The target is a phage tail protein, or possibly one domain of it: MADIVQLKENGVVKYMKTHADAIDGVEGKLVKAVGNETVLGTKNFQDGIQIGGKSVSVNAKPTYEVVKDYWDGTGAYLTESQSVTISNSSNVDEIVLIFSRYNDNGGGIVHSIPVTPNITKLKYELPAVAWVGSASTDPTIAYKKISISKSGTSLVITGDTANTLNEANKKIVFREIGVMRRK

The binder is a 63-residue minibinder, and this is its starting sequence: SILRVYLSWISKRTGKRYYFVILALDASYDPDTKTLRVKAVSGRENILSFSGAEDVDVFIEDL

Folding the sequences together gives this model.
Amino acid sequence: MADIVQLKENGVVKYMKTHADAIDGVEGKLVKAVGNETVLGTKNFQDGIQIGGKSVSVNAKPTYEVVKDYWDGTGAYLTESQSVTISNSSNVDEIVLIFSRYNDNGGGIVHSIPVTPNITKLKYELPAVAWVGSASTDPTIAYKKISISKSGTSLVITGDTANTLNEANKKIVFREIGVMRRK
Amino acid sequence: SILRVYLSWISKRTGKRYYFVILALDASYDPDTKTLRVKAVSGRENILSFSGAEDVDVFIEDL
Repeated sequence: MADIVQLKENGVVKYMKTHADAIDGVEGKLVKAVGNETVLGTKNFQDGIQIGGKSVSVNAKPTYEVVKDYWDGTGAYLTESQSVTISNSSNVDEIVLIFSRYNDNGGGIVHSIPVTPNITKLKYELPAVAWVGSASTDPTIAYKKISISKSGTSLVITGDTANTLNEANKKIVFREIGVMRRK
Repeated sequence: SILRVYLSWISKRTGKRYYFVILALDASYDPDTKTLRVKAVSGRENILSFSGAEDVDVFIEDL
């Protein structure tokens, strides 16, 4: 008889105390606290795994996604009336900004801003760099300004009118706004 | 694979030190010619010459 019975006393369910060594038939059904075991099948560790008190993480390779680009022309200065929305911000590791000289659509310096709980900020000041021709040792630098705000699950990047002012800022434009995502 | 290229140099003309980072799809540095060939994540390619520089340091990290 392979039936399971329930002990009752005066209609109340009772549970007998037992020792782990007295329980048969657990091999392949329970994972033991000591000794080597092979665990088969797919397991979902909803709270994660720790080894020596340190969390184990599975790092996916990051991907790059273009959110907005300005390669079809002289680029964008991004004023305070201009903004770009990044959706699904929970899986965004970094915001990526690409600049060039206004008359050269080759790649410039790529800036990345890590996405943290405190990423919202009224003023980021970023050294935007562009090269002129093949001579790279003295690049053009302008300081571009942006703000970052939240809108629901999105991040909103807003420019600054200062990005159109002074000689250096007029020479350097935004070419691309993208994100690095990890899943 | 995406690469992070760390680069630093001193301009011989001005003595100013520069330090910058590039996110790239491909990159290679030739120390003999002091030339960095980079394809940024935008897909745009640049050839950067550091012949006018001292103390050029290029480190390429695979992400």

The structures and the binding outcomes below are all computed; no assay has measured any of them.

The site on the target mixes several surfaces. Its strands offer a mostly nonpolar face, with the target's Val96, Ile98, Ile109, Val110, Val129, Ile141 and Met180, plus Thr63, Tyr64 and one acid, Glu94. Around them lie loops: Lys61 and Pro62, Trp71, the glycine-rich stretch from Asn105 to Gly108, and the segment from Trp131 to Pro139, which carries a second acid, Asp138. In the starting model, the binder's Arg4 pairs with Glu94 and its Arg13 with Asp138. Binder residues Ile2, Phe20 and Leu23 cover nonpolar surface, and Arg44, Asn46 and Leu48 face the loops.

The first variant carries V21L. Val21 sits in the binder's second strand and makes only slight contact with the target's Ile109 and Val110. The effect of V21L on binding is predicted to be strongly negative, so the parent sequence stays as it is. Leu21 now rests against the target's Pro114, the whole pose shifts, and binder Trp9 loses its contacts with Thr137. The larger side chain may be hard to fit here without moving the binder.

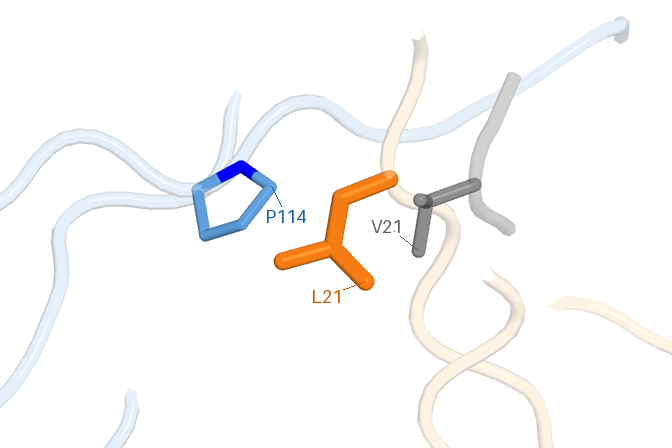
Close-up of V21L, with the old side chain in gray, the new one in orange and the target's Pro114 in blue. The close-ups each come from a single predicted structure, whose polar contacts are dashed; the text follows the consensus of the predictions, so the two can differ.

The next variant pairs V21S with S49T. Val21 is the same lightly engaged strand residue, while Ser49, in the fourth strand, hydrogen-bonds through its backbone to the target's Ser136. Here is the call for V21S with S49T: predicted binding is down, and the parent sequence is kept. Ser21 just grazes the target's Val110, and Thr49 lies against Ala135, with the bond to Ser136 gone. Losing that bond may contribute, but the two swaps are not separated.

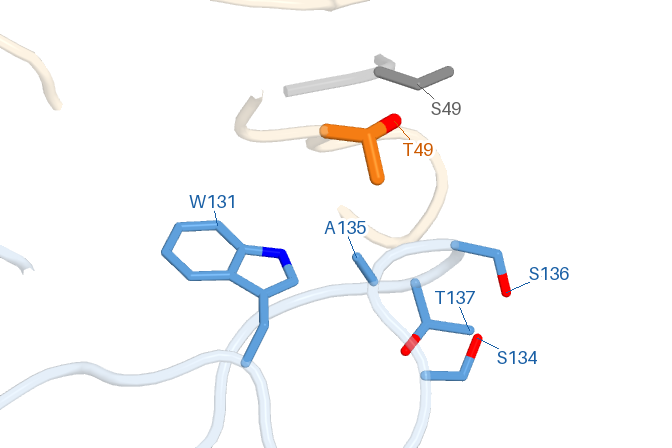
Close-up of S49T, with the target's Trp131, Ser134, Ala135, Ser136 and Thr137.

I2V changes a loop residue near the binder's N-terminus. Ile2 nestles against the target's Thr63, Tyr64 and Met180. The I2V variant probably binds much less strongly, by prediction, and the parent sequence is unchanged. Val2 keeps Met180 but loses Thr63 and Tyr64. Valine is nonpolar too, but one carbon smaller, so it likely fills less of this patch. A few contacts also disappear farther away, at binder residues Trp9, Tyr18 and Ala53.

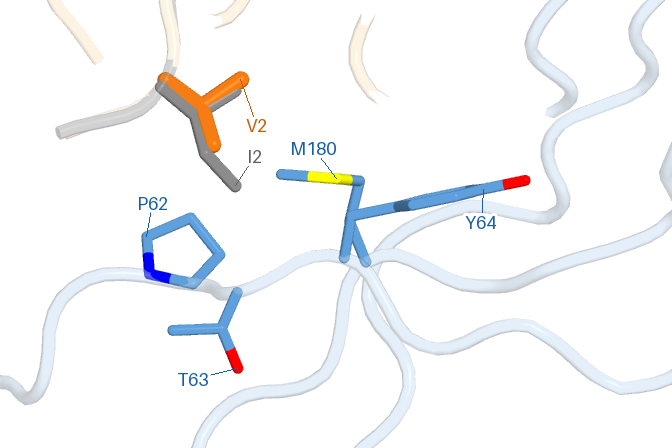
Close-up of I2V, with the target's Pro62, Thr63, Tyr64 and Met180.

Another variant combines R13A and L23K. Arg13, in a loop, forms a salt bridge with the target's Asp138; Leu23, in the second strand, covers the target's Val96, Val110 and Met180. From what the model says, R13A with L23K likely diminishes binding by a wide margin, and the parent sequence carries on. Neither new residue gets a reliable placement. One swap removes a charge that pairs with an acid and the other puts a charge against nonpolar side chains; either could hurt, and the pair cannot say which matters more.

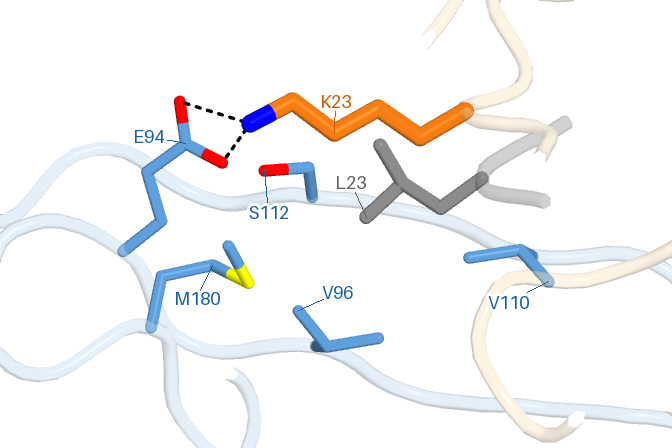
Close-up of L23K, with the target's Glu94, Val96, Val110, Ser112 and Met180.

I2N and S11L come together next. Ile2 holds its patch of Thr63, Tyr64 and Met180 on the target, and Ser11, in the first strand, hydrogen-bonds to the target's Asp138. If I2N with S11L is tested, it should come out far behind the parent sequence, which therefore stands. The model is too unsure of this complex for its contacts to be read. A polar side chain on a largely nonpolar patch, and a nonpolar one facing an acid, are both plausible causes.

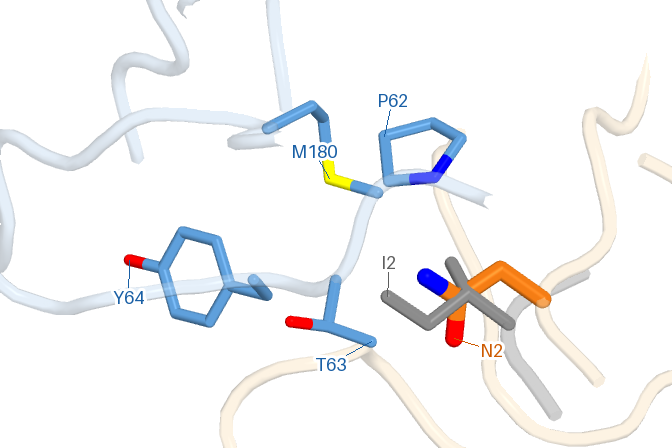
Close-up of I2N, with the target's Pro62, Thr63, Tyr64 and Met180.

The following variant has G52M and L63I. Gly52 is a loop residue that only brushes the target's Thr137. Leu63, the last residue of the binder, lies on the target's Pro62 and hydrogen-bonds through its backbone to Lys61. The G52M, L63I variant is predicted to bind the target less avidly than the parent sequence, which is retained. Ile63 keeps both of its predecessor's contacts, and Met52 gains one with Ser136. Meanwhile binder Ile2 loses Tyr64 and binder Trp9 loses Thr137. Bulk at position 52 may disturb these neighbors, though the swaps are not tested apart.

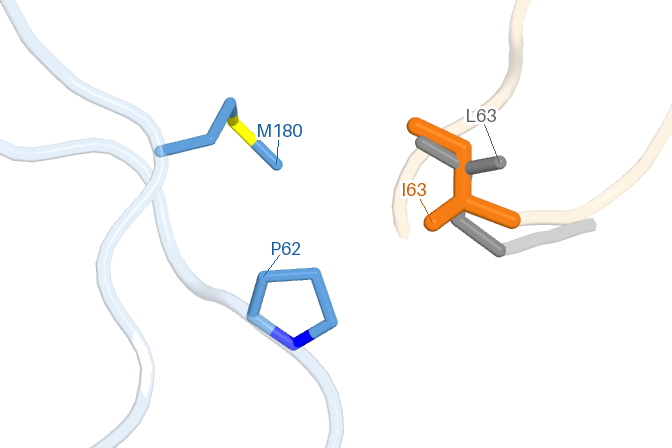
Close-up of L63I, with the target's Pro62 and Met180.

S11P returns to the first strand, this time alone. Ser11 again is the residue hydrogen-bonded to the target's Asp138. The effect of S11P on binding is predicted to be negative, and the parent sequence remains in place. Pro11 has only marginal contact with Asp138, and binder residues Trp9 and Ala53 lose their contacts with Thr137. Proline has no hydroxyl to offer the acid, which probably accounts for part of the loss.

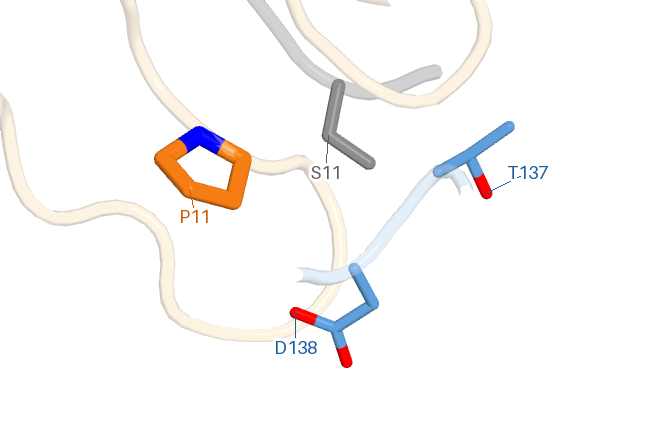
Close-up of S11P, with the target's Thr137 and Asp138.

R44F replaces a charged residue in the fourth strand. Arg44 lies against the target's Trp71. Here is the call for R44F: predicted binding is roughly flat, with no clear gain, so the parent sequence keeps its arginine. Phe44 turns to the target's Asn105, Gly106 and Gly107, while the neighboring binder Asn46 loses its contacts with Gly107. The new aromatic contacts may simply offset the ones given up.

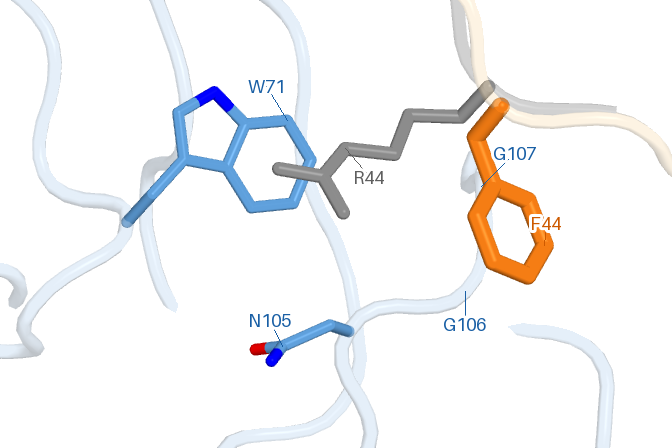
Close-up of R44F, with the target's Trp71, Asn105, Gly106 and Gly107.

The next variant joins F20A and N46S. Phe20, in the second strand, covers the target's Ile109 and Val129. Asn46, in the fourth, packs against Gly107 and hydrogen-bonds to its backbone. The F20A, N46S variant probably binds more strongly, according to the model, and both swaps are carried into the parent sequence. Ala20 now sits by the target's Trp131, and Ser46 only skims Gly106 and Gly107. On paper this is a loss of contact, so the contacts do not explain the gain. Relief of crowding by the smaller side chains is one possibility, and the credit cannot be divided.

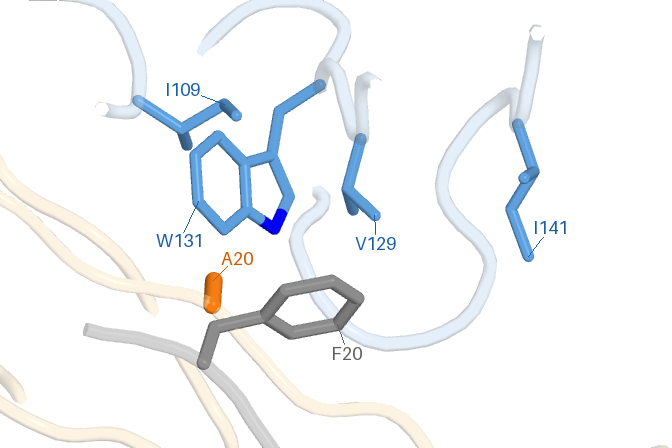
Close-up of F20A, with the target's Ile109, Val129, Trp131 and Ile141.

A20R and R44Y are made on this new parent. Ala20 touches the target's Trp131; Arg44 now reaches Trp71 and Gly106 and hydrogen-bonds to the backbone of Asn105. From what the model says, A20R with R44Y likely diminishes binding severely, and the parent sequence is not altered. Neither side chain can be located with confidence. A long, charged arginine probably suits the largely nonpolar surroundings of position 20 poorly, but the contribution of R44Y stays unknown.

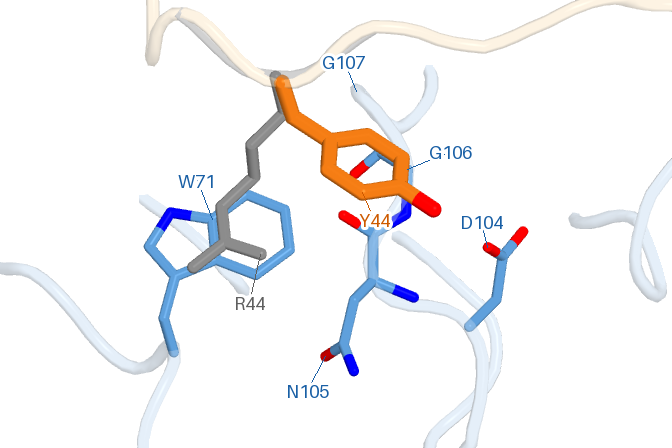
R44Y laid onto the earlier design's pose, with the target's Trp71, Asp104, Asn105, Gly106 and Gly107.

L63F acts on the C-terminal residue by itself. In the current parent, Leu63 has only light contact with the target's Lys61, Pro62 and Met180. If L63F is tested, it should come out well behind the parent sequence, by this prediction, so leucine stays. The model gives no dependable position for Phe63, so the contacts offer no explanation. The bulk of the aromatic ring may be what this edge of the site cannot take.

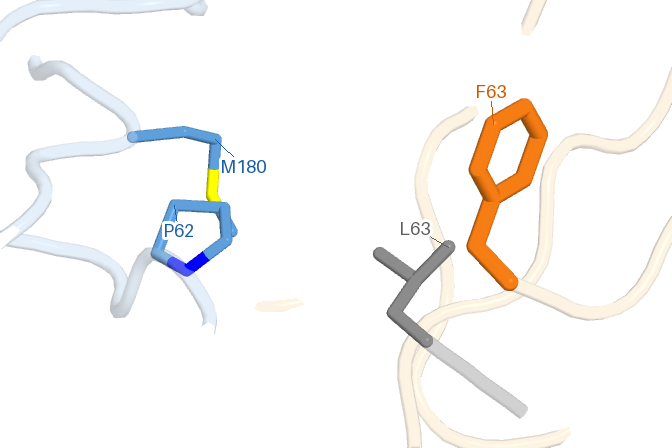
Close-up of L63F, with the target's Pro62 and Met180.

A20E and A53V come as a pair. Ala20 borders the target's Trp131, and Ala53, in a loop, rests on the target's Thr137. The A20E, A53V variant is predicted to bind the target far less avidly than the parent sequence, which holds. Glu20 does find contacts, with Ile109 and Val129, including a hydrogen bond to the backbone of Val129. Val53 has no lasting contact, and binder Trp9 leaves Thr137 and Pro139. An acid beside nonpolar side chains is a likely cost, though A53V may add its own.

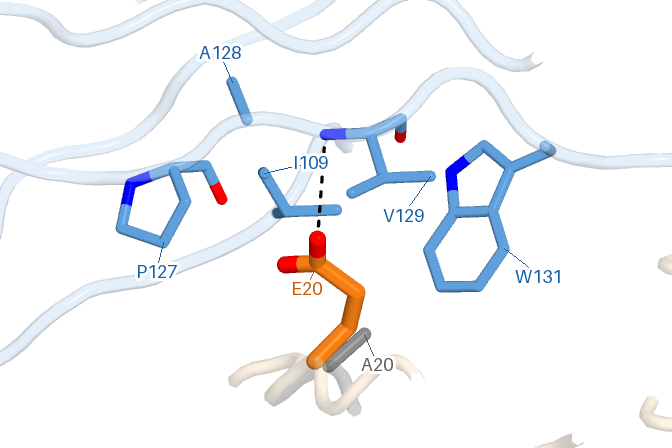
Close-up of A20E, with the target's Ile109, Pro127, Ala128, Val129 and Trp131.

I2M tries another nonpolar side chain at position 2, where Ile2 still touches the target's Thr63, Tyr64 and Met180. The effect of I2M on binding is predicted to be strongly negative, and isoleucine remains in the parent sequence. Met2 holds on to Tyr64 alone. Methionine is nonpolar but longer and unbranched, so the patch seems to depend on shape as well as on greasiness.

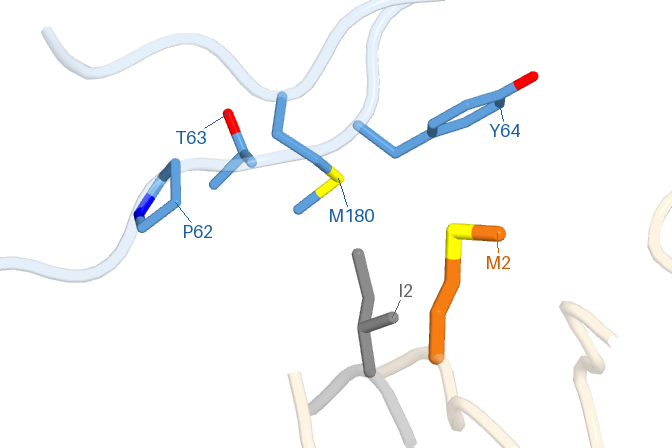
Close-up of I2M, with the target's Pro62, Thr63, Tyr64 and Met180.

S46W is paired with L63I. Ser46 lightly meets the target's Gly106 and Gly107, and Leu63 has its slight contacts with Lys61, Pro62 and Met180. Here is the call for S46W with L63I: predicted binding is sharply down, and the parent sequence is left alone. Trp46 gains Gly107, Gly108 and Trp131, while Ile63 keeps only a faint touch on Met180. More contact does not mean a better prediction here; the large ring may crowd the glycine loop, although L63I could share the blame.

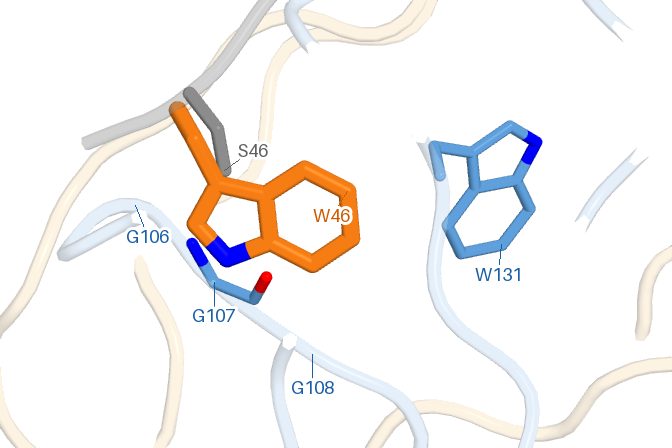
Close-up of S46W, with the target's Gly106, Gly107, Gly108 and Trp131.

R4K exchanges one positive charge for another in the first strand, where Arg4 forms a salt bridge with the target's Glu94. The R4K variant probably binds much less strongly, in the model's view, and arginine is kept. Lys4 still pairs with Glu94, so the contacts at this position do not explain the size of the drop. Small changes elsewhere, at binder residues Ile22, Ser49 and Phe50, do not settle it either.

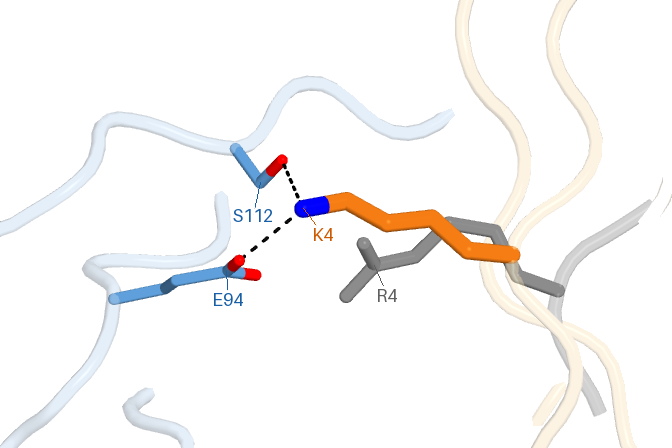
Close-up of R4K, with the target's Glu94 and Ser112.

L48W enlarges a nonpolar residue in the fourth strand, where Leu48 lies on the target's Trp131. From what the model says, L48W likely enhances binding, and the swap joins the parent sequence. Trp48 keeps Trp131 and adds Ile109. Backbone hydrogen bonds from binder Ser49 to Ser134 and Ser136 are lost, as is the contact between binder Phe50 and Ser136. The broader aromatic surface probably more than makes up for them.

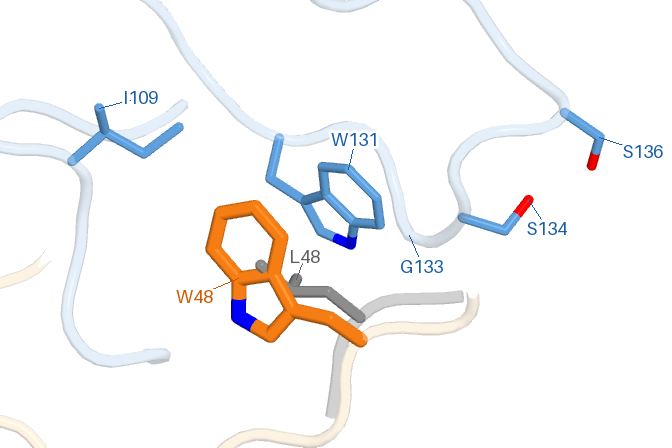
Close-up of L48W, with the target's Ile109, Trp131, Gly133, Ser134 and Ser136.

That variant is the best of the run. It carries F20A, N46S and L48W, is predicted to bind far better than the starting design, and has a confidently modelled interface: SILRVYLSWISKRTGKRYYAVILALDASYDPDTKTLRVKAVSGRESIWSFSGAEDVDVFIEDL

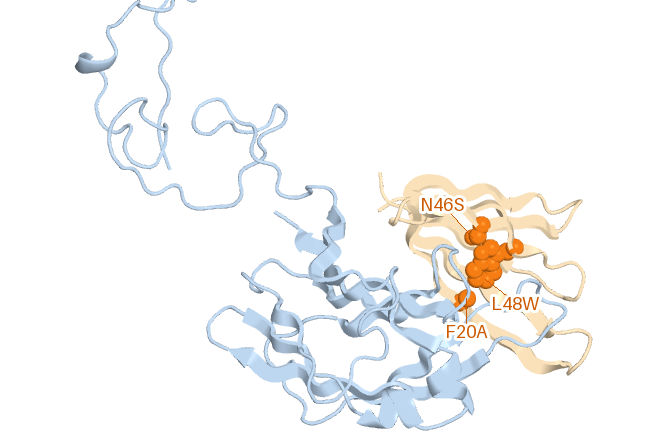
The whole final complex, with the target in pale blue, the binder in pale orange and the side chains that differ from the start as orange spheres.

Taken together, the predictions favor a binder that meets each part of this target with a specific kind of side chain. Position 2 wants isoleucine against the target's Thr63, Tyr64 and Met180; valine and methionine each fail alone, and asparagine fails in company. Position 4 wants arginine facing Glu94, since lysine is not an adequate stand-in even with its salt bridge intact. Near Asp138, serine at position 11 is favored over proline, and Arg13 supplies a matching charge, though its removal is only seen alongside L23K. Leu23 suits the nonpolar strands, with the same caveat about lysine there.

Around Trp131 and Ile109, the favored arrangement is a broad aromatic at position 48 and a small, nonpolar residue at position 20. Tryptophan at 48 earns its credit alone; alanine at 20 arrives with N46S, and the charged replacements at 20 both come with other swaps. By the glycine loop, a small serine at position 46 looks preferable to tryptophan, again with some doubt. Position 44 is more forgiving, as phenylalanine does about as well as arginine there.

What to avoid is extra bulk at positions 21 and 63, where V21L and L63F each cost a great deal, and, more tentatively, charge against the nonpolar strands. Counting contacts is a poor guide: the predictions favor side chains that fit over side chains that merely touch more.